Biochemist: What surface does this nanobody cover, and what are the sequences?

Structural biologist: It starts on a largely helical face of an HPr family phosphocarrier protein, where arginines lie beside nonpolar side chains. All structures and binding effects here are model predictions, and experiments might show otherwise.

Biochemist: The target is MGILNSKTNSNSDPEDPNSNKVVREFVVGNKLGLHARPAAMFVRIANRYNSEIWVEKDGEEINGKSIMGLMLLAAGCGSRLKVTAIGPDARDAVGDLQELISRKFDEE

The starting nanobody, numbered sequentially along its chain, is EVQLQASGGGLVQAGGSLRLSCAASRSLSIDSVMGWYRQAPGKQRELVASIIGGDRTEYPDSVKGRFAISRDNAENTVYLQMNSLKPEDTAVYYCNTIDDDLNEFWGQGTQVTVSS

Predicted structure:
């Protein structure tokens, strides 16, 4: 009988291979939402990074490096987006994306 | 600053092909995002093809495998090859670019009509 240690294996839990995973929620603040220009701006930033980038709205998740995916989210003003970055540069990627979204994609 | 001229539309029978062209008035950075959109009467404009960096292309499922976007930087022109056309592809087609300064430009539309 293998004893699965019923303690959580707290400090030595091998289940965290994604120490470079960053998750952050944002609100789309520009009037026209995530149309062609903001989607292009997002993808240009995302493509600078090696991390995987995923964007979720209302339970639908798309590749954050995909203009088509971003357009399909149909995220209007006030939409909540969950951005997940996974990889060695995930923190920097999310930081740049946060800055873009906080500027409302340089739009009203 | 950038003027886009879309052309190549017309009347074609179902199953046929058309090639749309979008000529830019000046050269655009390889990092420009270029795309083709379409709008049928009473419907919203939809993205049907995009290209970034000269080779990163994307399509919605409705046209994937039938439409192909390409870019000729020497001629400052973007193409949309449309094959296996269906009546539901009938629309005005527009080209669009977002340049490296993040300015967005739209071309005039070109009508595509697919008869059964």
């Amino acid at each position: 009988m293998g004893i699965l240690n019923s303690k959580t294996n707290s400090n030595s839990d091998p289940e965290d291979p994604n120490s470079n995973k960053v998750v952050r929620e944002f609100v789309v603040g520009n009037k026209l939402g995530l149309h062609a220009r903001p989607a292009a701006m997002f993808v240009r930033i995302a493509n600078r990074y090696n991390s995987e980038i995923w964007v979720e709205k209302d339970g639908e998740e798309i590749n954050g490096k995909s203009i088509m995916g971003l357009m399909l989210l149909a995220a209007g003003c006030g939409s909540r987006l969950k951005v997940t970055a996974i990889g060695p540069d995930a923190r920097d990627a999310v930081g740049d994306l946060q800055e873009l979204i906080s500027r409302k994609f340089d739009e009203e | 600053e950038v003027q886009l001229q879309a052309s190549g539309g017309g009347l074609v029978q179902a199953g046929g092909s058309l090639r749309l062209s979008c000529a830019a008035s000046r050269s655009l950075s390889i990092d420009s995002v270029m795309g083709w959109y379409r709008q049928a009467p009473g419907k919203q404009r939809e993205l049907v093809a995009s290209i970034i960096g000269g080779d990163r292309t994307e399509y919605p499922d409705s046209v994937k495998g039938r439409f192909a976007i390409s870019r000729d930087n020497a001629e400052n022109t973007v193409y949309l090859q449309m094959n296996s056309l269906k009546p539901e592809d009938t629309a005005v087609y527009y080209c669009n670019t977002i340049d490296d300064d993040l300015n967005e430009f739209w071309g005039q539309g070109t009508q595509v009509t697919v008869s059964s």

What does I30S+E58I do?

Structural biologist: It is predicted to strengthen binding greatly. In CDR2, E58 hydrogen-bonds to target S66 and the backbone of I67 and M68. I58 instead lies against target M68, M71 and L72, a greasy patch suited to isoleucine. The nanobody shifts: framework Y37 meets target H35 and A36, and R45 meets target L32, while binder D31, V33 and L47 lose contacts. CDR1 position 30 has no stable contact either way. Both changes enter the parent sequence.

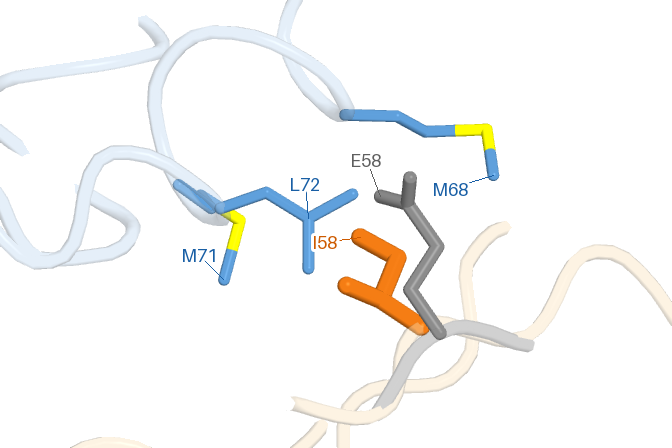
E58I by target M68, M71 and L72, with the old binder overlaid on the new pose; the old side chain is gray, the new orange and the target blue. Here and below, any dashes link polar atoms that lie close in one sampled model; the text goes by what most predictions agree on, which may be fewer bonds.

Biochemist: What about I98K+D100A+E104D in CDR3?

Structural biologist: Predicted binding is sharply reduced, with no reliable pose. In the parent, I98 rests on target R37, D100 makes a backbone hydrogen bond with R44, and E104 hydrogen-bonds to H35. Lysine may be repelled by R37, and aspartate may fall short of H35, but their effects cannot be separated.

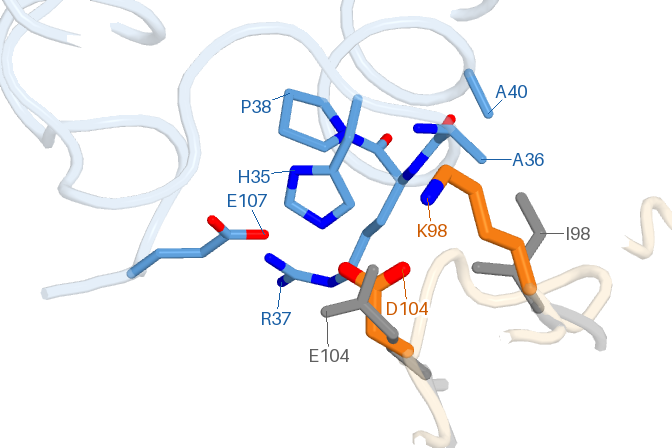
I98K and E104D overlaid on the parent's pose, near target H35, R37 and E107.

Biochemist: And S50K+I58L, both in CDR2?

Structural biologist: The pair is predicted to be strongly deleterious, and no convincing complex forms. S50 only grazes target M71, so lysine may bring bulk and charge into a tight, nonpolar spot. Leucine keeps position 58 hydrophobic, though its different branching could alter the fit against target M68, M71 and L72.

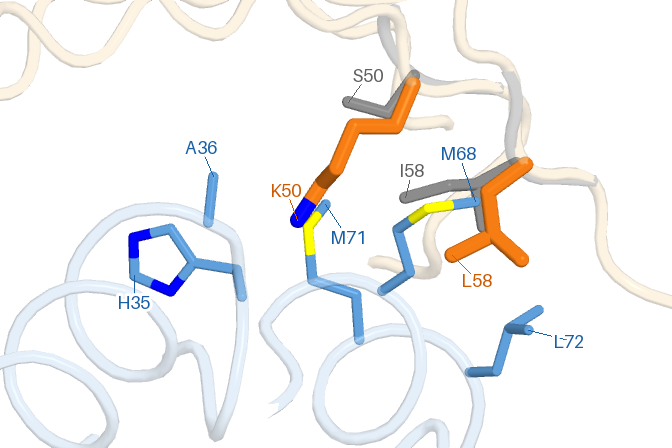
I58L and S50K overlaid on the parent's pose, near target M68, M71 and L72.

Biochemist: How does S32L+M34L+R56K fare?

Structural biologist: Predicted binding is improved. CDR1 positions 32 and 34 make no lasting target contact before or after, and CDR2 K56 leans on target M68 as arginine does. Elsewhere, binder V33 gains target A36 and M71, and framework Q44 gains G76. The effect may be indirect, through loop shape, with no single change clearly responsible. All three are carried forward.

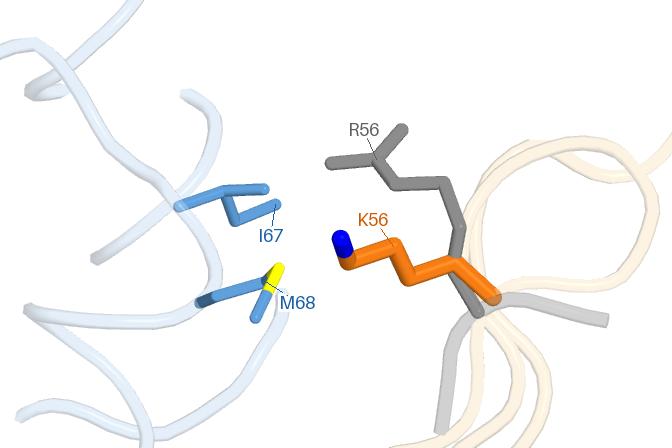
R56K beside target I67 and M68.

Biochemist: What happens with I58E alone?

Structural biologist: It is predicted to weaken binding greatly. Glutamate regains hydrogen bonds to target S66 and the I67 backbone but gives up M71 and L72. The pose shifts, and binder Y37 leaves target H35. This isolated reversal suggests that nonpolar packing at 58 is worth more than those hydrogen bonds.

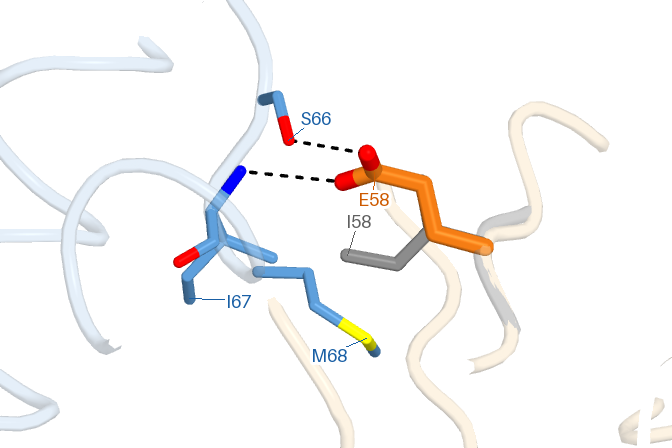
I58E by target S66, I67 and M68, with the old binder overlaid on the new pose.

Biochemist: And S50W?

Structural biologist: Predicted binding is heavily reduced, leaving no dependable pose. Serine just brushes target M71, and although tryptophan could suit a methionine chemically, there is probably no room for it. Crowding would also fit the earlier lysine result.

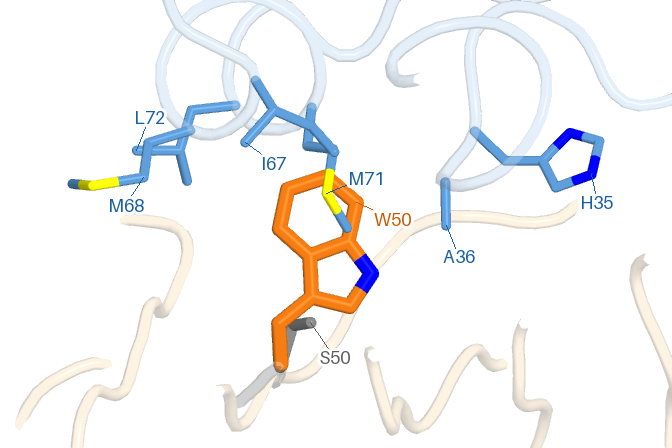
S50W overlaid on the parent's pose, near target A36, M68 and M71.

Biochemist: What comes of K56I+I58V+L102F?

Structural biologist: Together they are predicted to diminish binding markedly. I56 hardly reaches target M68, which lysine lies against, and the shorter V58 keeps M68 and L72 but loses M71. In CDR3, F102 still covers target A40, M41 and R44, but the backbone hydrogen bond to R37 disappears. Any of these losses could matter.

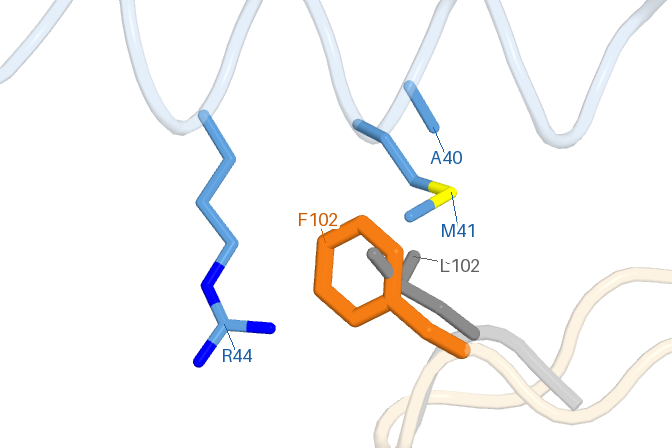
L102F against target A40, M41 and R44.

Biochemist: How about V33K+K56R+L102V?

Structural biologist: This design is predicted to be highly deleterious and has no trustworthy pose. Lysine puts a charge where V33 meets nonpolar target A36 and M71, and valine may be too short to replace L102 across A40, M41 and R44. Arginine at 56 contacts target M68 in earlier designs, making it a less likely cause.

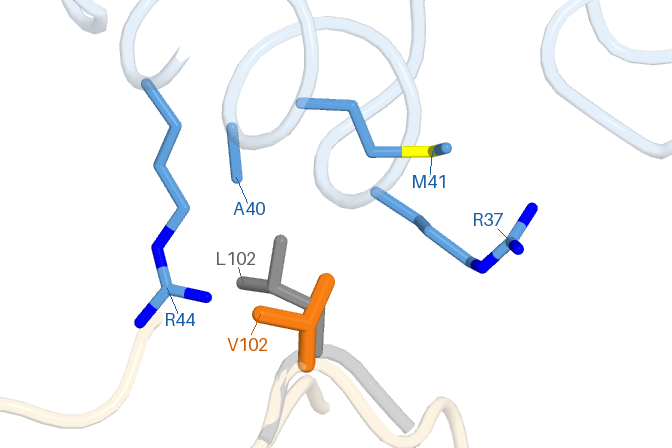
L102V near target R37, A40, M41 and R44.

Biochemist: What is the effect of L32N+E104L?

Structural biologist: Predicted binding is much reduced. L104 still touches target H35 and R37 and removes a like charge near E107, but cannot hydrogen-bond to H35. Binder position 32 stays off the target, yet the V33 and Q44 packing that arrived with S32L+M34L+R56K vanishes. Both the lost bond and a reshaped CDR1 are plausible causes.

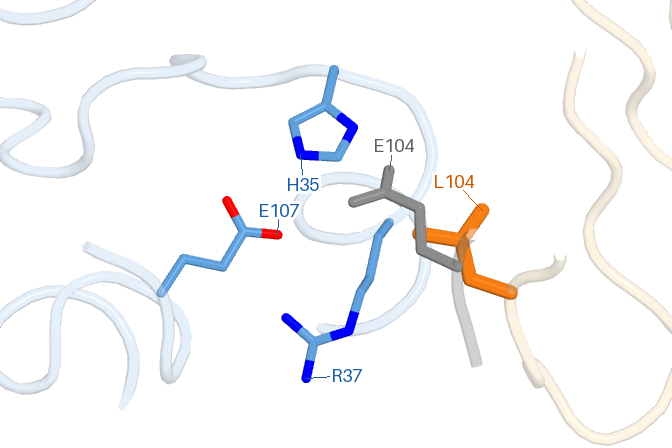
E104L near target H35, R37 and E107.

Biochemist: And I98N+D100Y+L102K?

Structural biologist: These are predicted to weaken binding severely, and the placement becomes uncertain. Asparagine replaces the nonpolar surface I98 offers target A36 and R37, while lysine at 102 brings positive charge toward R37 and R44. D100 only skims target R44 in this parent, so tyrosine's part is unclear.

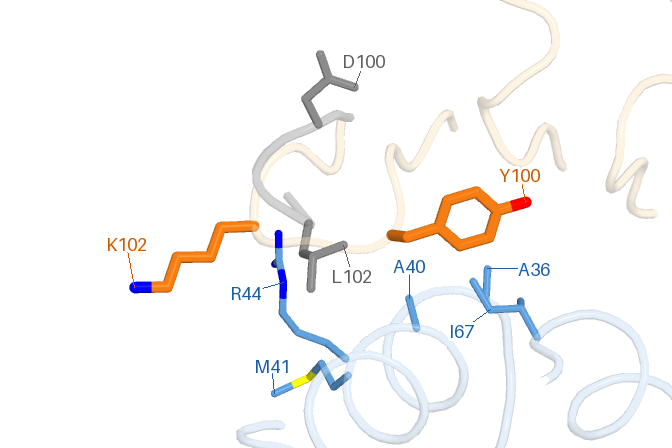
L102K and D100Y near target A40, M41 and R44.

Biochemist: Where does L102M+E104P lead?

Structural biologist: To greatly reduced predicted binding, without a well-defined pose. Methionine is hydrophobic but more flexible than the leucine covering target A40, M41 and R44. Proline removes the side chain that bonds to target H35 and may distort CDR3, so methionine cannot be judged separately.

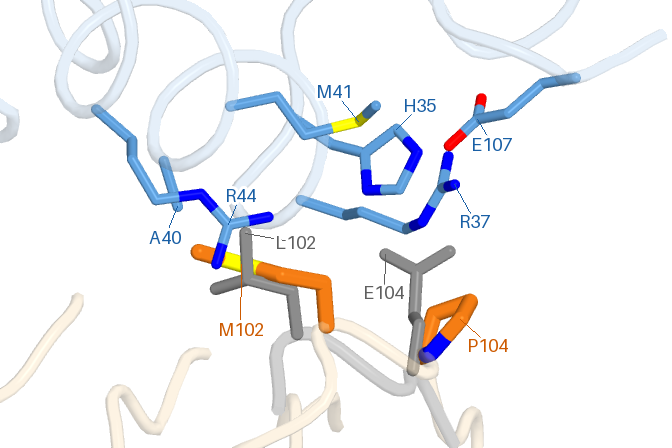
L102M and E104P near target H35, R37, M41 and R44.

Biochemist: What about I58V+N96R+E104K?

Structural biologist: The combination is predicted to diminish binding substantially, and no credible pose emerges. CDR3 N96 lightly touches target A36, where arginine may not fit. Lysine at 104 could complement target E107, but it also faces R37 and replaces the partner of H35. Valine, meanwhile, offers less surface to the methionine patch.

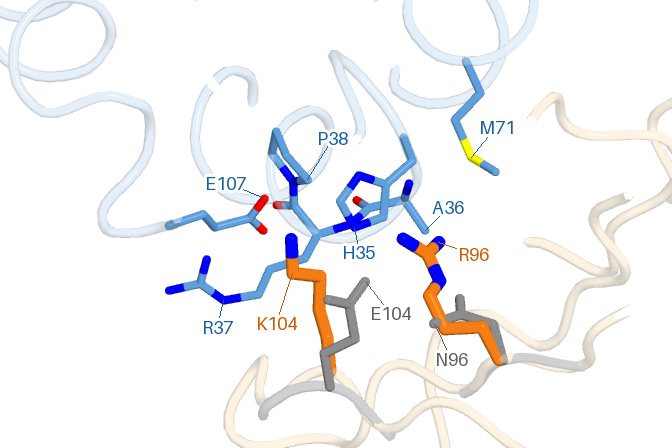
E104K and N96R overlaid on the parent's pose, near target H35, A36, R37 and E107.

Biochemist: And V33M by itself?

Structural biologist: It is predicted to be neutral. Methionine keeps target A36 and M71 and reaches I67 too, while binder I58 loses target L72. The gain and loss may cancel, and the parent sequence keeps valine.

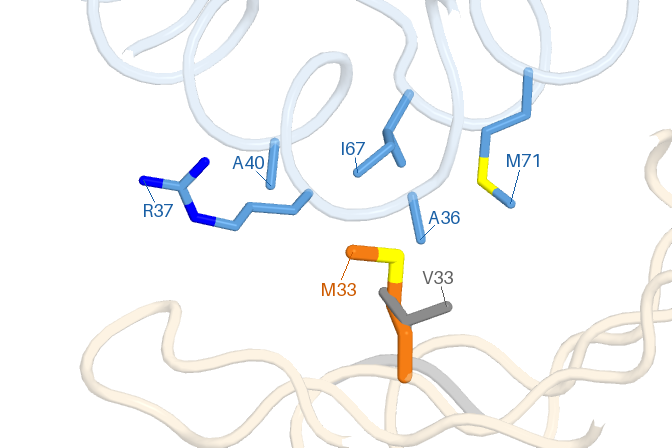
V33M near target A36, I67 and M71.

Biochemist: What does D31L do?

Structural biologist: It is predicted to boost binding, and joins the parent sequence. Neither residue at this CDR1 position holds a steady target contact, while binder V33 loses target M71 and I98 loses A36. The contacts do not explain the gain.

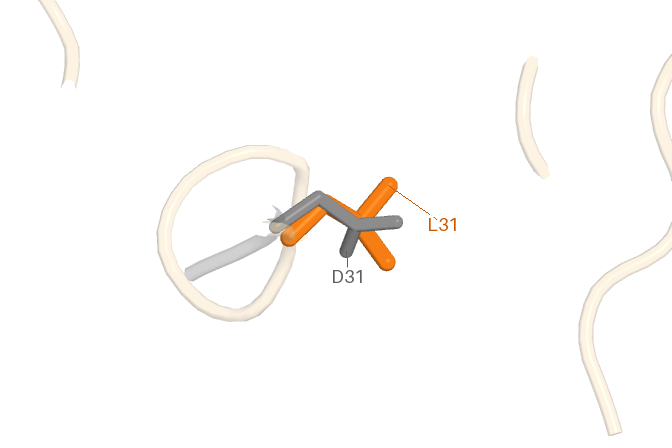
D31L, with no target residue close enough to draw.

Biochemist: How does V33M+N96F+E104Q turn out?

Structural biologist: Predicted binding is strongly reduced. M33 adds target I67 and M71, and F96 and I98 settle against A36. However, Q104 trades target H35 for a hydrogen bond to the R37 backbone. Framework W106 also loses target H35, and Q44 loses its bond to the C77 backbone. Since V33M alone is neutral in the previous parent, the other changes are likelier causes, perhaps by loosening the hold on H35.

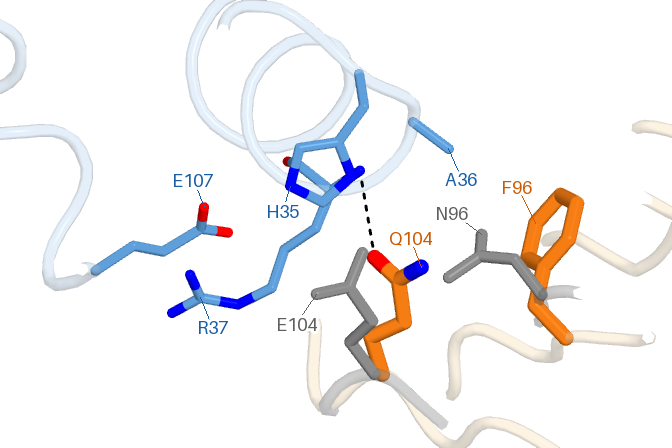
E104Q and N96F near target H35, A36, R37 and E107.

Biochemist: And I58R?

Structural biologist: It is predicted to be very deleterious, with no reliable pose. A long, charged side chain replaces the isoleucine against target M68, M71 and L72. Like glutamate, it probably suits that nonpolar patch poorly.

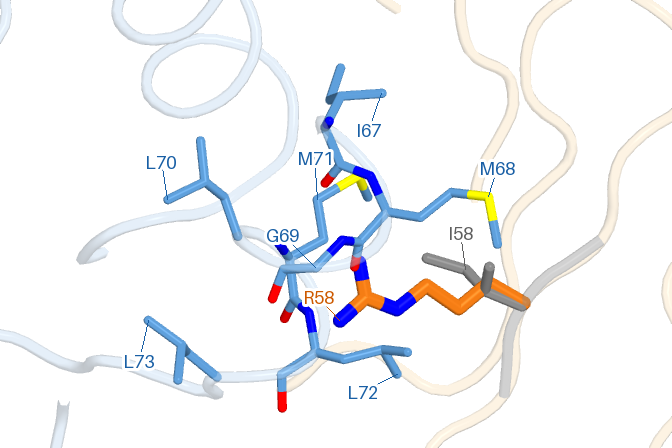
I58R overlaid on the parent's pose, near target M68, M71 and L72.

Biochemist: Which design is best overall?

Structural biologist: The one carrying I30S+D31L+S32L+M34L+R56K+E58I. Its predicted binding is greatly improved over the start, and its interface is modelled with confidence.

Its sequence is EVQLQASGGGLVQAGGSLRLSCAASRSLSSLLVLGWYRQAPGKQRELVASIIGGDKTIYPDSVKGRFAISRDNAENTVYLQMNSLKPEDTAVYYCNTIDDDLNEFWGQGTQVTVSS

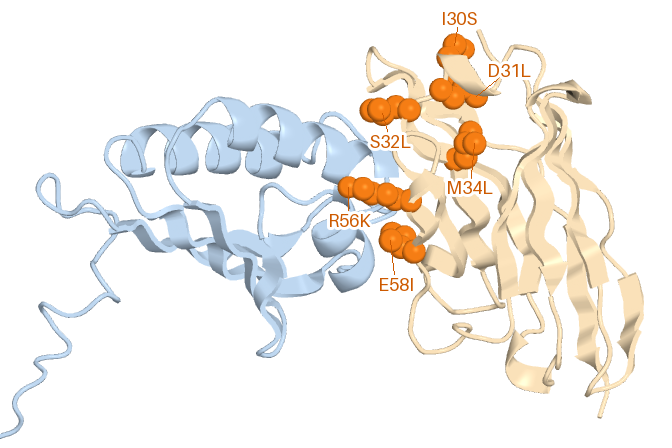
The final complex, with the target pale blue, the binder pale orange and side chains differing from the start as orange spheres.

Biochemist: So what does this target want from a binder?

Structural biologist: The predictions favor covering target M68, M71 and L72 with isoleucine at binder 58, flanked by L47, I52 and K56, with a small residue at 50. Binder 33 accepts valine or methionine against target A36.

In CDR3, they favor I98 against target R37, L102 across A40, M41 and R44, and E104 bonding to H35 despite nearby E107, although these positions only change in combinations. Framework Y37, Q44, R45 and W106 extend the interface over target L32, H35, A36, G76 and C77. Leucine at binder 31 is favored without any stable contact.

They disfavor either charge at 58, bulk at 50 and, less certainly, positive charge in CDR3 near the target's arginines or giving up the hydrogen bond to its H35.